The target was a response regulator receiver protein from Sediminispirochaeta.

Target sequence: MQTFILVEPNELFRLGLTLLFRSVGCEVFPVSSGGAAVALMYSREFYDGILMNSNLRTGVNAADAVSMIRSFSQVPILLFDATFHVRPYDSFCCESMPF

Starting nanobody, numbered sequentially along the chain: QVQLQESGGGLVQAGGSLRLSCAASGRTFSIVAMGWFRQAPGKEREFVAAIWRRIDFTKYVDSVKGRFTISRDNSKNTVYLEMNSLKPEDTAVYYCGALEDLELDFTKPEDIDYWGQGTQVTVSS

A model of the two together, with the target as the first chain:
Amino acid sequence: MQTFILVEPNELFRLGLTLLFRSVGCEVFPVSSGGAAVALMYSREFYDGILMNSNLRTGVNAADAVSMIRSFSQVPILLFDATFHVRPYDSFCCESMPF
Amino acid sequence: QVQLQESGGGLVQAGGSLRLSCAASGRTFSIVAMGWFRQAPGKEREFVAAIWRRIDFTKYVDSVKGRFTISRDNSKNTVYLEMNSLKPEDTAVYYCGALEDLELDFTKPEDIDYWGQGTQVTVSS
Repeated sequence: MQTFILVEPNELFRLGLTLLFRSVGCEVFPVSSGGAAVALMYSREFYDGILMNSNLRTGVNAADAVSMIRSFSQVPILLFDATFHVRPYDSFCCESMPF
Repeated sequence: QVQLQESGGGLVQAGGSLRLSCAASGRTFSIVAMGWFRQAPGKEREFVAAIWRRIDFTKYVDSVKGRFTISRDNSKNTVYLEMNSLKPEDTAVYYCGALEDLELDFTKPEDIDYWGQGTQVTVSS
């Protein structure tokens, strides 16, 4: 089972993405901010990846959130935008992602 | 309850250096980030620099990048601001702040949970 953190500020979009990924057998831990994603990384041993909206409207921005995570983890990170366009961060693609 | 005590302010000539300190006491385990704001007369309090306590992450306002360095000494619950190449426009009261909420950024004064009393920095030409 693949396990992901989902960082999405919009409540309805966050719920929809969570349900979508769970319907295909993924374990998803949804959060609304980059800071909350960092907190989850501290409280758990392992995640297969992080799915993060590239536009975080509150708290630290996506670039800062990635920098925070990279200070202690090499977990794969996939950035997407509000229109659901997906881009690997730093040309980084998660091998365990379906795509 | 957290108390913050600043020190190290003073008068310095342009091009000079100062080192500010901020010691935290009380229930400090809940603090996730500490840092500095400054307020010049007639202006709003503005973000200067911040350092997160448990991760290797620092943040600066663009106008001080390359001149100011924030650091921490976790054994003393203290953060430092090394200010080099000081300019008259750096003249302000410098306030230490502490943040408890990981979901917030250290850039907005209204989000800061605890404040020090401030220390004056004056840079003369």

All structures and effects described here were computed by structure prediction, and none was measured.

## Round 1: Arg54Trp and Phe57Tyr

Introducing Arg54Trp and Phe57Tyr into the binder's CDR2 brought a predicted decline in binding. In the starting design, Arg54 lay against target Tyr42, and Phe57 against target Asp64, Ser67 and Met68. The variant could not be placed reliably, so neither mutation could be singled out. The starting design remained the reference, the best design so far.

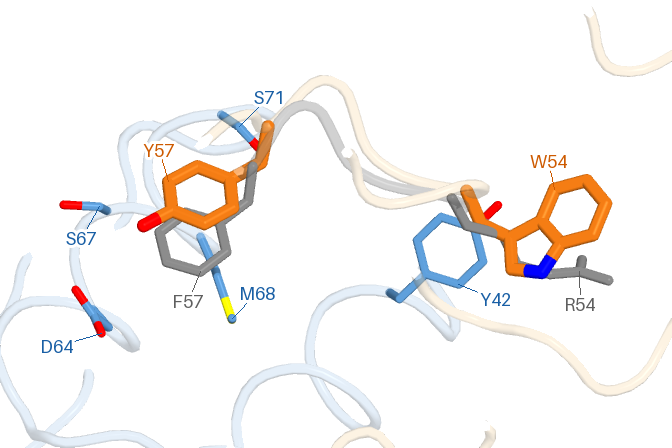
Arg54Trp and Phe57Tyr near target Tyr42, Asp64, Ser67 and Met68, with old side chains gray, new ones orange and target residues blue. Here and below, any dashes link polar atoms that lie close in one sampled model; the discussion ignores those that don't recur across predictions.

## Round 2: Ile55Pro and Leu102Val

With Ile55Pro in CDR2 and Leu102Val in CDR3, the design was expected to bind better than the reference. Pro55 kept isoleucine's contacts with target Met68 and Phe72 and added Val38 and Tyr42, suggesting that its compact ring suited this hydrophobic patch. Val102 kept target Gly35 but no longer reached Ala39, while binder Glu103 gained a hydrogen bond to target Ser33. Both mutations were carried forward.

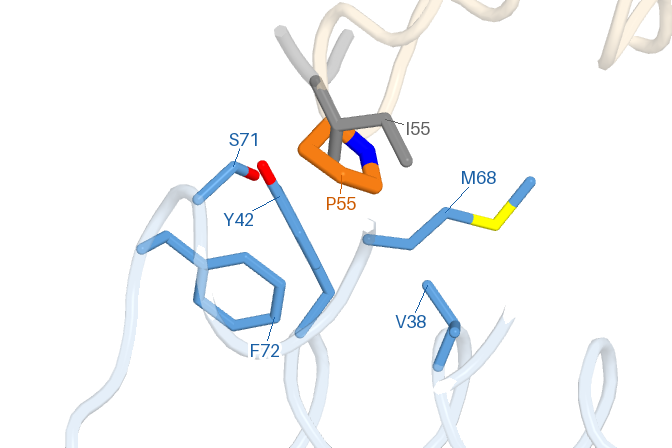
Ile55Pro beside target Val38, Tyr42, Met68 and Phe72.

## Round 3: Val102Ala and Asp105Trp

The CDR3 pair Val102Ala and Asp105Trp read as a probable loss of predicted affinity. Asp105 had touched target Gly59 and Val60, close to the like charge of Asp64. Trp105 kept both contacts, added Asp64 and Met68, and hydrogen-bonded to Asp64. However, Ala102 only grazed target Gly35, and binder Phe57 lost Asp64. These losses may have outweighed the gains, and the pair was dropped.

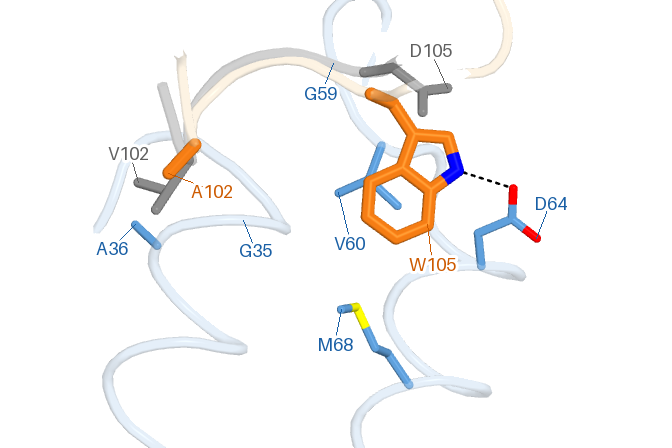
Val102Ala and Asp105Trp with target Gly35, Gly59, Val60, Asp64 and Met68.

## Round 4: Arg54Trp and Phe57Ile

According to the model, Arg54Trp with Phe57Ile greatly decreased binding. No dependable arrangement emerged to show what replaced the contacts with target Tyr42, Asp64, Ser67 and Met68. Tryptophan at 54 was shared with round 1 and thus suspect, although losing the aromatic ring at 57 may also have mattered. The reference stood.

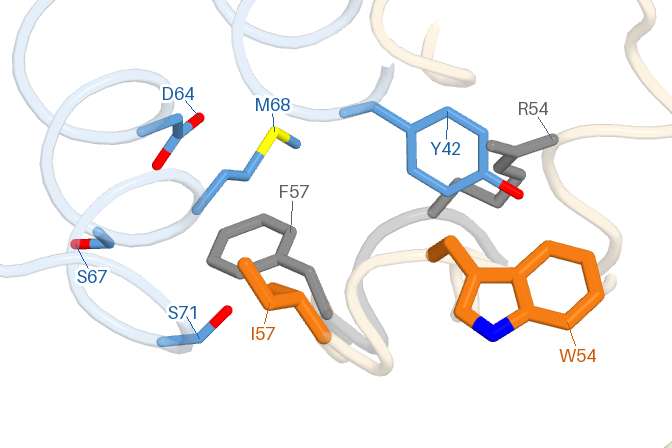
Arg54Trp and Phe57Ile near target Tyr42, Asp64, Ser67 and Met68.

## Round 5: Val102Ile and Asp105Ser

Introducing Val102Ile and Asp105Ser gave a steep decline in predicted binding, and neither was kept. Val102 had rested on target Gly35, and Asp105 on Gly59 and Val60. Glycine leaves a helix backbone exposed, and a larger side chain might have fitted poorly there, but the variant's placement was too uncertain to tell.

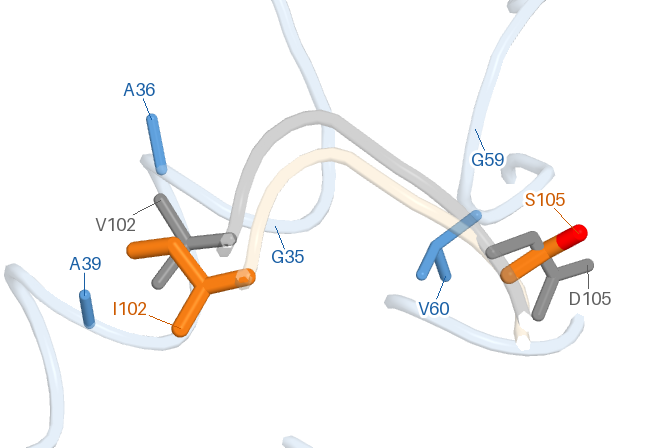
Val102Ile and Asp105Ser near target Gly35, Ala36, Gly59 and Val60.

## Round 6: Arg53Leu and Glu103Asp

Arg53Leu in CDR2 and Glu103Asp in CDR3 came out ahead of the reference in the prediction. Position 53 had no consistent target contact before or after. Asp103, one methylene shorter than glutamate, kept the hydrogen bond to target Ser33 and also nestled against it. Binder Val102 gained target Ala36, and binder Asp105 no longer sat close to target Asp64. CDR3 seemed better seated, and both mutations entered the reference.

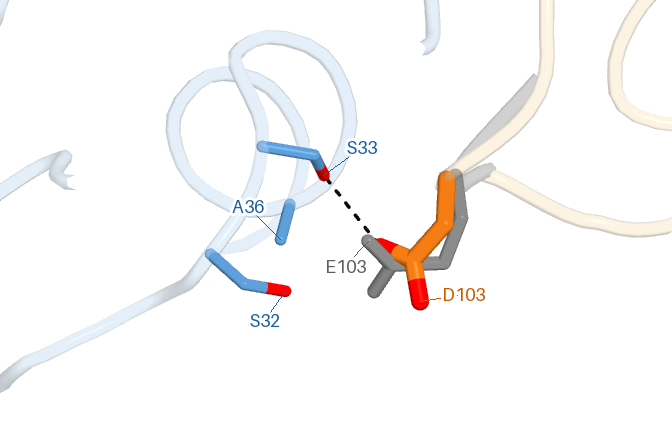
Glu103Asp beside target Ser32, Ser33 and Ala36.

## Round 7: Arg54Leu and Asp103Tyr

For Arg54Leu with Asp103Tyr, the prediction pointed to a large loss of affinity. The pair removed both the arginine on target Tyr42 and the carboxylate bonded to target Ser33. A bulky ring may have been hard to accommodate at 103, though no trustworthy complex was obtained to show it. Both were discarded.

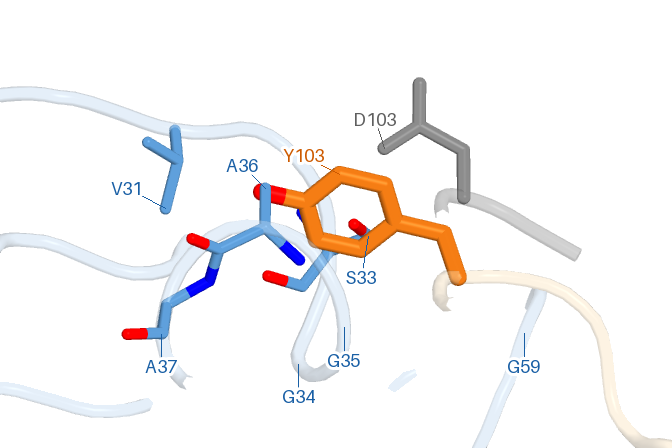
Asp103Tyr, laid onto the earlier design's pose, near target Ser33, Gly35 and Ala36.

## Round 8: Arg54Phe and Leu104Thr

In the model, Arg54Phe with the CDR3 mutation Leu104Thr sharply decreased binding, leaving the reference unchanged. The binder's position was again unresolved. Leu104 had only brushed target Gly59 and Val60, so the loss of Arg54 from target Tyr42 was the likelier cause. Arginine can lay its flat, charged end against an aromatic ring, an interaction that neutral residues cannot fully reproduce.

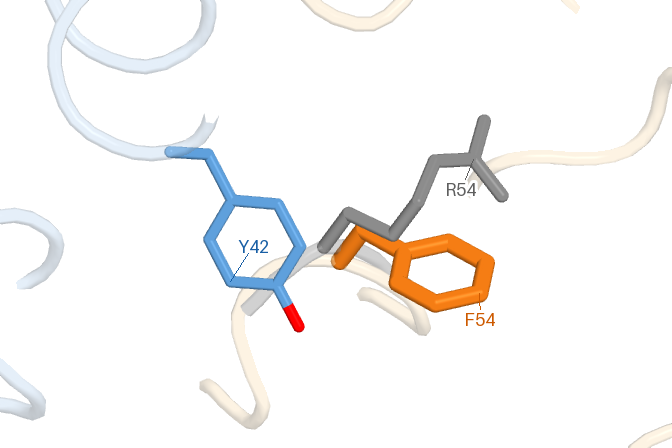
Arg54Phe beside target Tyr42.

## Round 9: Trp52Thr and Leu104Gln

Introducing Trp52Thr in CDR2 with Leu104Gln produced no real shift in predicted binding. Trp52 had covered target Val60 and Met68, whereas threonine scarcely reached Met68. Gln104 stayed as peripheral as leucine. Binder Phe106 took up Val60 and Met68, perhaps compensating for the missing indole. Binder Pro55 exchanged target Met68 for Val38, and Phe57 lost target Asp64. The reference was retained.

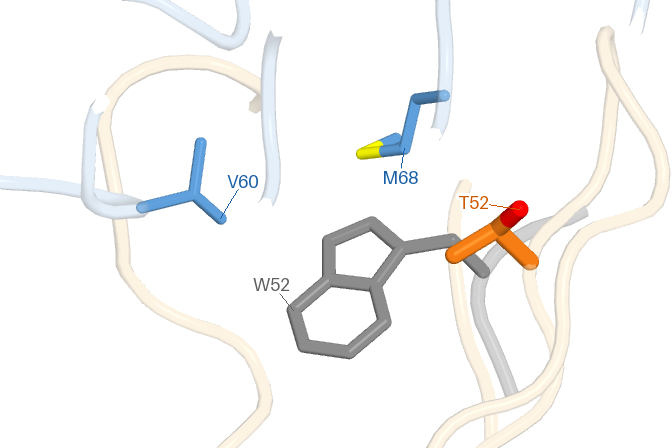
Trp52Thr with target Val60 and Met68.

## Round 10: Asp103Leu and Lys108Ile

With Asp103Leu and Lys108Ile in CDR3, the design was expected to fall far behind the reference. Leucine could not hydrogen-bond to target Ser33 and only skimmed it and its surroundings, while binder Val102 lost target Gly35. Ile108 gave up lysine's faint contact with target Arg57. Losing the polar anchor at 103 seemed the more serious change, and neither mutation was kept.

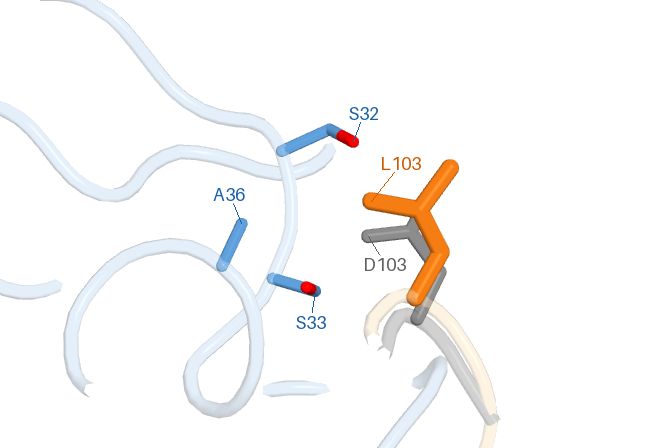
Asp103Leu near target Ser32, Ser33 and Ala36.

## Round 11: Pro55Tyr and Asp105Ser

Pro55Tyr with Asp105Ser registered as a probable loss in computed affinity and was set aside. Tyr55 added target Val38 to proline's contacts with Tyr42, Met68 and Phe72, and Ser105 added target Val60 to Gly59. Binder Lys59, however, lost its packing against target Asp64. That loss may have counted, but the contacts did not clearly explain the result.

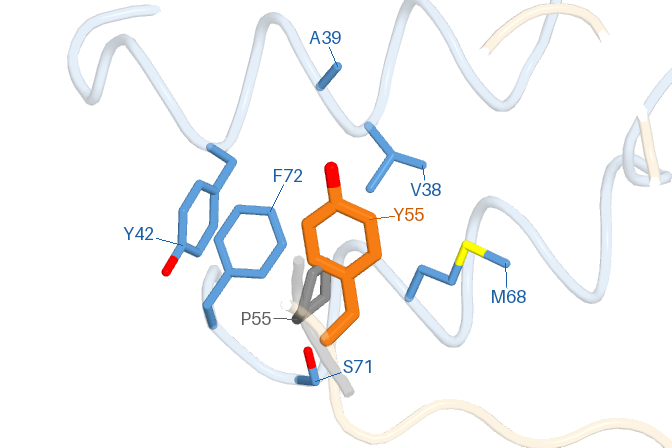
Pro55Tyr among target Val38, Tyr42, Met68 and Phe72.

## Round 12: Asp103Glu

The model indicated that Asp103Glu alone decreased binding. Glutamate preserved the charge and the hydrogen bond to target Ser33 but lost the close packing against it. This reversal isolated part of round 6 and suggested that the shorter side chain let the loop sit more snugly. Asp103 stayed.

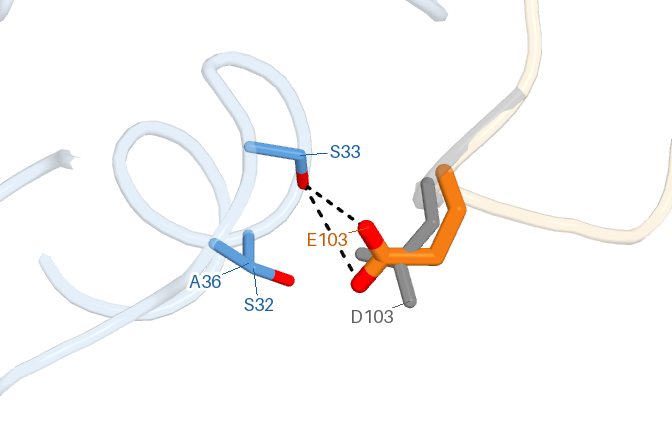
Asp103Glu beside target Ser32, Ser33 and Ala36.

## Round 13: Pro55Ile and Val102Leu

Introducing Pro55Ile and Val102Leu, both starting residues, caused a large decline in predicted binding. Ile55 touched the same target residues as proline, while Leu102 kept target Gly35 and traded Ala36 for Ala39. Binder Asp103 gained a hydrogen bond to the backbone of target Ala36 but lost its packing on Ser33. Binder Trp52 and Phe57 lost target Val60 and Asp64, respectively. The pair apparently altered how both loops sat, so Pro55 and Val102 remained.

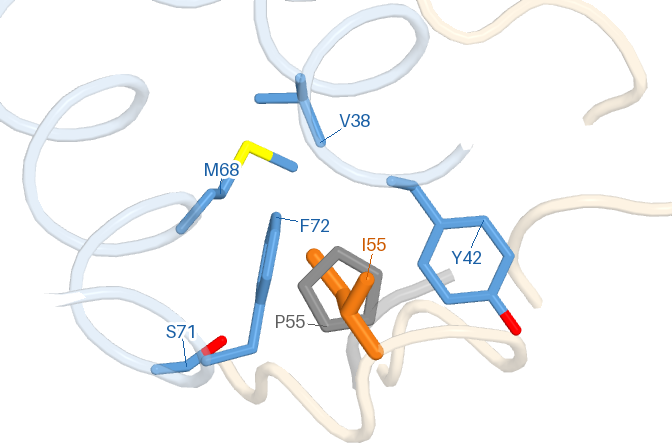
Pro55Ile near target Tyr42, Met68 and Phe72.

## Round 14: Phe57Trp

Tried alone, Phe57Trp was predicted to come out ahead of the reference. Tryptophan kept the contacts with target Asp64, Ser67 and Met68 and added a hydrogen bond to Ser67, although binder Pro55 lost Met68. Indole combines a broad face with an NH donor, which plausibly suited this partly polar helix surface. The mutation was carried forward.

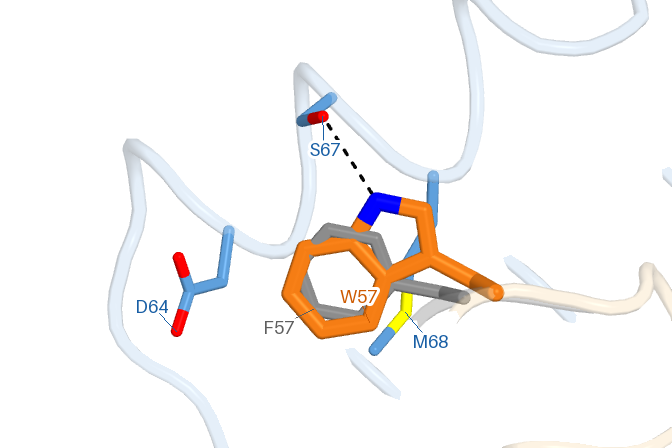
Phe57Trp against target Asp64, Ser67 and Met68.

## Round 15: Pro55Met and Leu104Gln

The prediction for Pro55Met with Leu104Gln suggested a loss of affinity. Met55 kept target Tyr42 but lost Phe72, while Gln104, like leucine, hardly touched target Gly59 and Val60. Exchanging a rigid ring for a flexible chain at 55 was the more plausible cause. The reference stood.

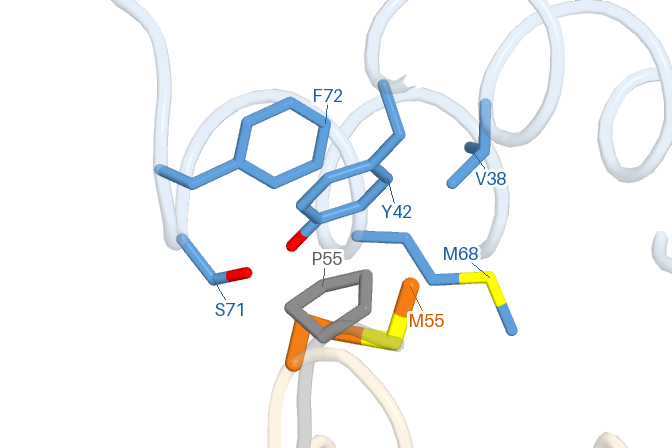
Pro55Met near target Tyr42 and Phe72.

## Round 16: Glu100Leu, Asp101Asn and Asp105Asn

According to the model, Glu100Leu, Asp101Asn and Asp105Asn together increased binding. Positions 100 and 101 made no lasting target contact in either form. Asn105 kept target Gly59 and Val60 and gained a hydrogen bond to the Gly59 backbone, which an amide can donate and a carboxylate cannot. Removing three negative charges from CDR3 may also have helped. All three were adopted, their separate contributions unresolved.

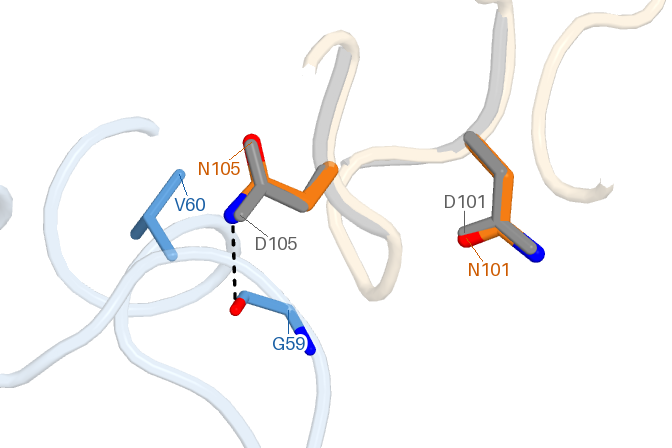
Asp101Asn and Asp105Asn, shown with target Gly59 and Val60.

## Round 17: Trp52Gln

Introducing Trp52Gln led to a severe decline in predicted binding, with no credible placement of the binder. The indole had covered target Val60 and Met68, hydrophobic residues that glutamine would be expected to suit poorly. Threonine had been tolerated in round 9, but in a different background and with binder Phe106 taking over those contacts. Trp52 was retained.

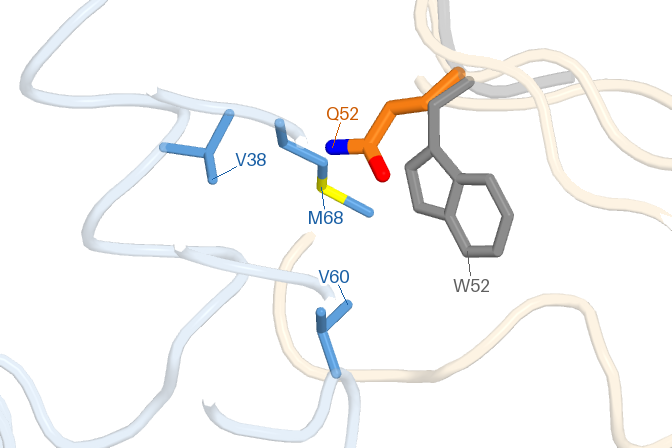
Trp52Gln near target Val38, Val60 and Met68.

## Round 18: Arg54Tyr and Lys59Arg

With Arg54Tyr and Lys59Arg in CDR2, the design was expected to trail the reference by a wide margin. Tyr54 still lay against target Tyr42, Arg59 preserved lysine's salt bridge to target Asp64, and binder Pro55 regained target Met68. The contacts did not account for the loss, though it matched the earlier replacements of Arg54. Neither mutation was kept.

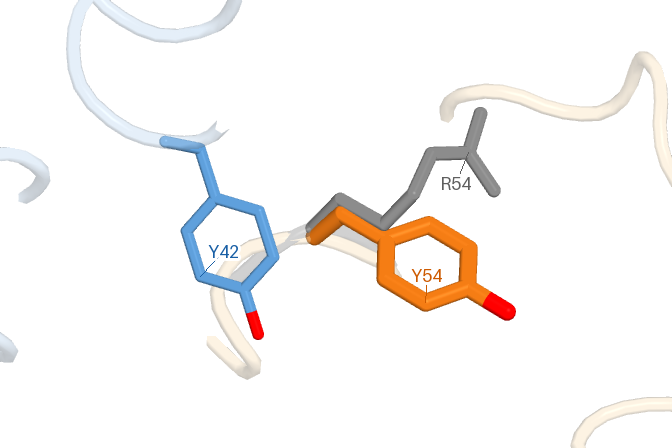
Arg54Tyr beside target Tyr42.

## The final design

The round 16 design was the best overall, with a confidently modelled interface and far better predicted binding than the start. It carried Arg53Leu, Ile55Pro, Phe57Trp, Glu100Leu, Asp101Asn, Leu102Val, Glu103Asp and Asp105Asn.

Final sequence: QVQLQESGGGLVQAGGSLRLSCAASGRTFSIVAMGWFRQAPGKEREFVAAIWLRPDWTKYVDSVKGRFTISRDNSKNTVYLEMNSLKPEDTAVYYCGALLNVDLNFTKPEDIDYWGQGTQVTVSS

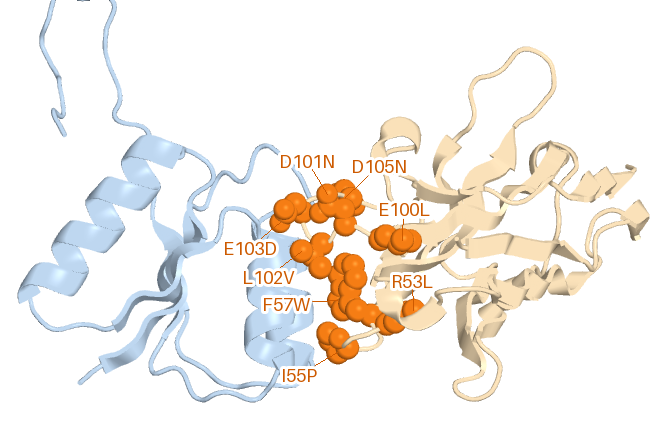
The final complex, with the target pale blue, the binder pale orange and side chains that differ from the start as orange spheres.

## What the target wanted

In CDR2, the predictions favored Trp52 over target Val60 and Met68, a compact Pro55 against Tyr42 and Phe72, and at 57 an aromatic hydrogen-bond donor, tryptophan, reaching Ser67. Binder Lys59 supplied a salt bridge to target Asp64, and Arg54 rested on target Tyr42. Every variant lacking Arg54 fared worse, although each carried a second mutation.

In CDR3, they favored small, closely fitting side chains: Val102 on target Gly35 and Ala36, Asp103 bonded to Ser33, and Asn105 bonded to the Gly59 backbone. Of these, only the preference for aspartate over glutamate at 103 was isolated.

The predictions argued against glutamine at 52 and longer or hydrophobic residues at 103. On the evidence of paired mutations, they also disfavored bulkier residues at 55, alanine, leucine or isoleucine at 102, and serine or tryptophan at 105. Additional contacts did not by themselves improve predicted binding, and several variants that gained them lost contacts elsewhere.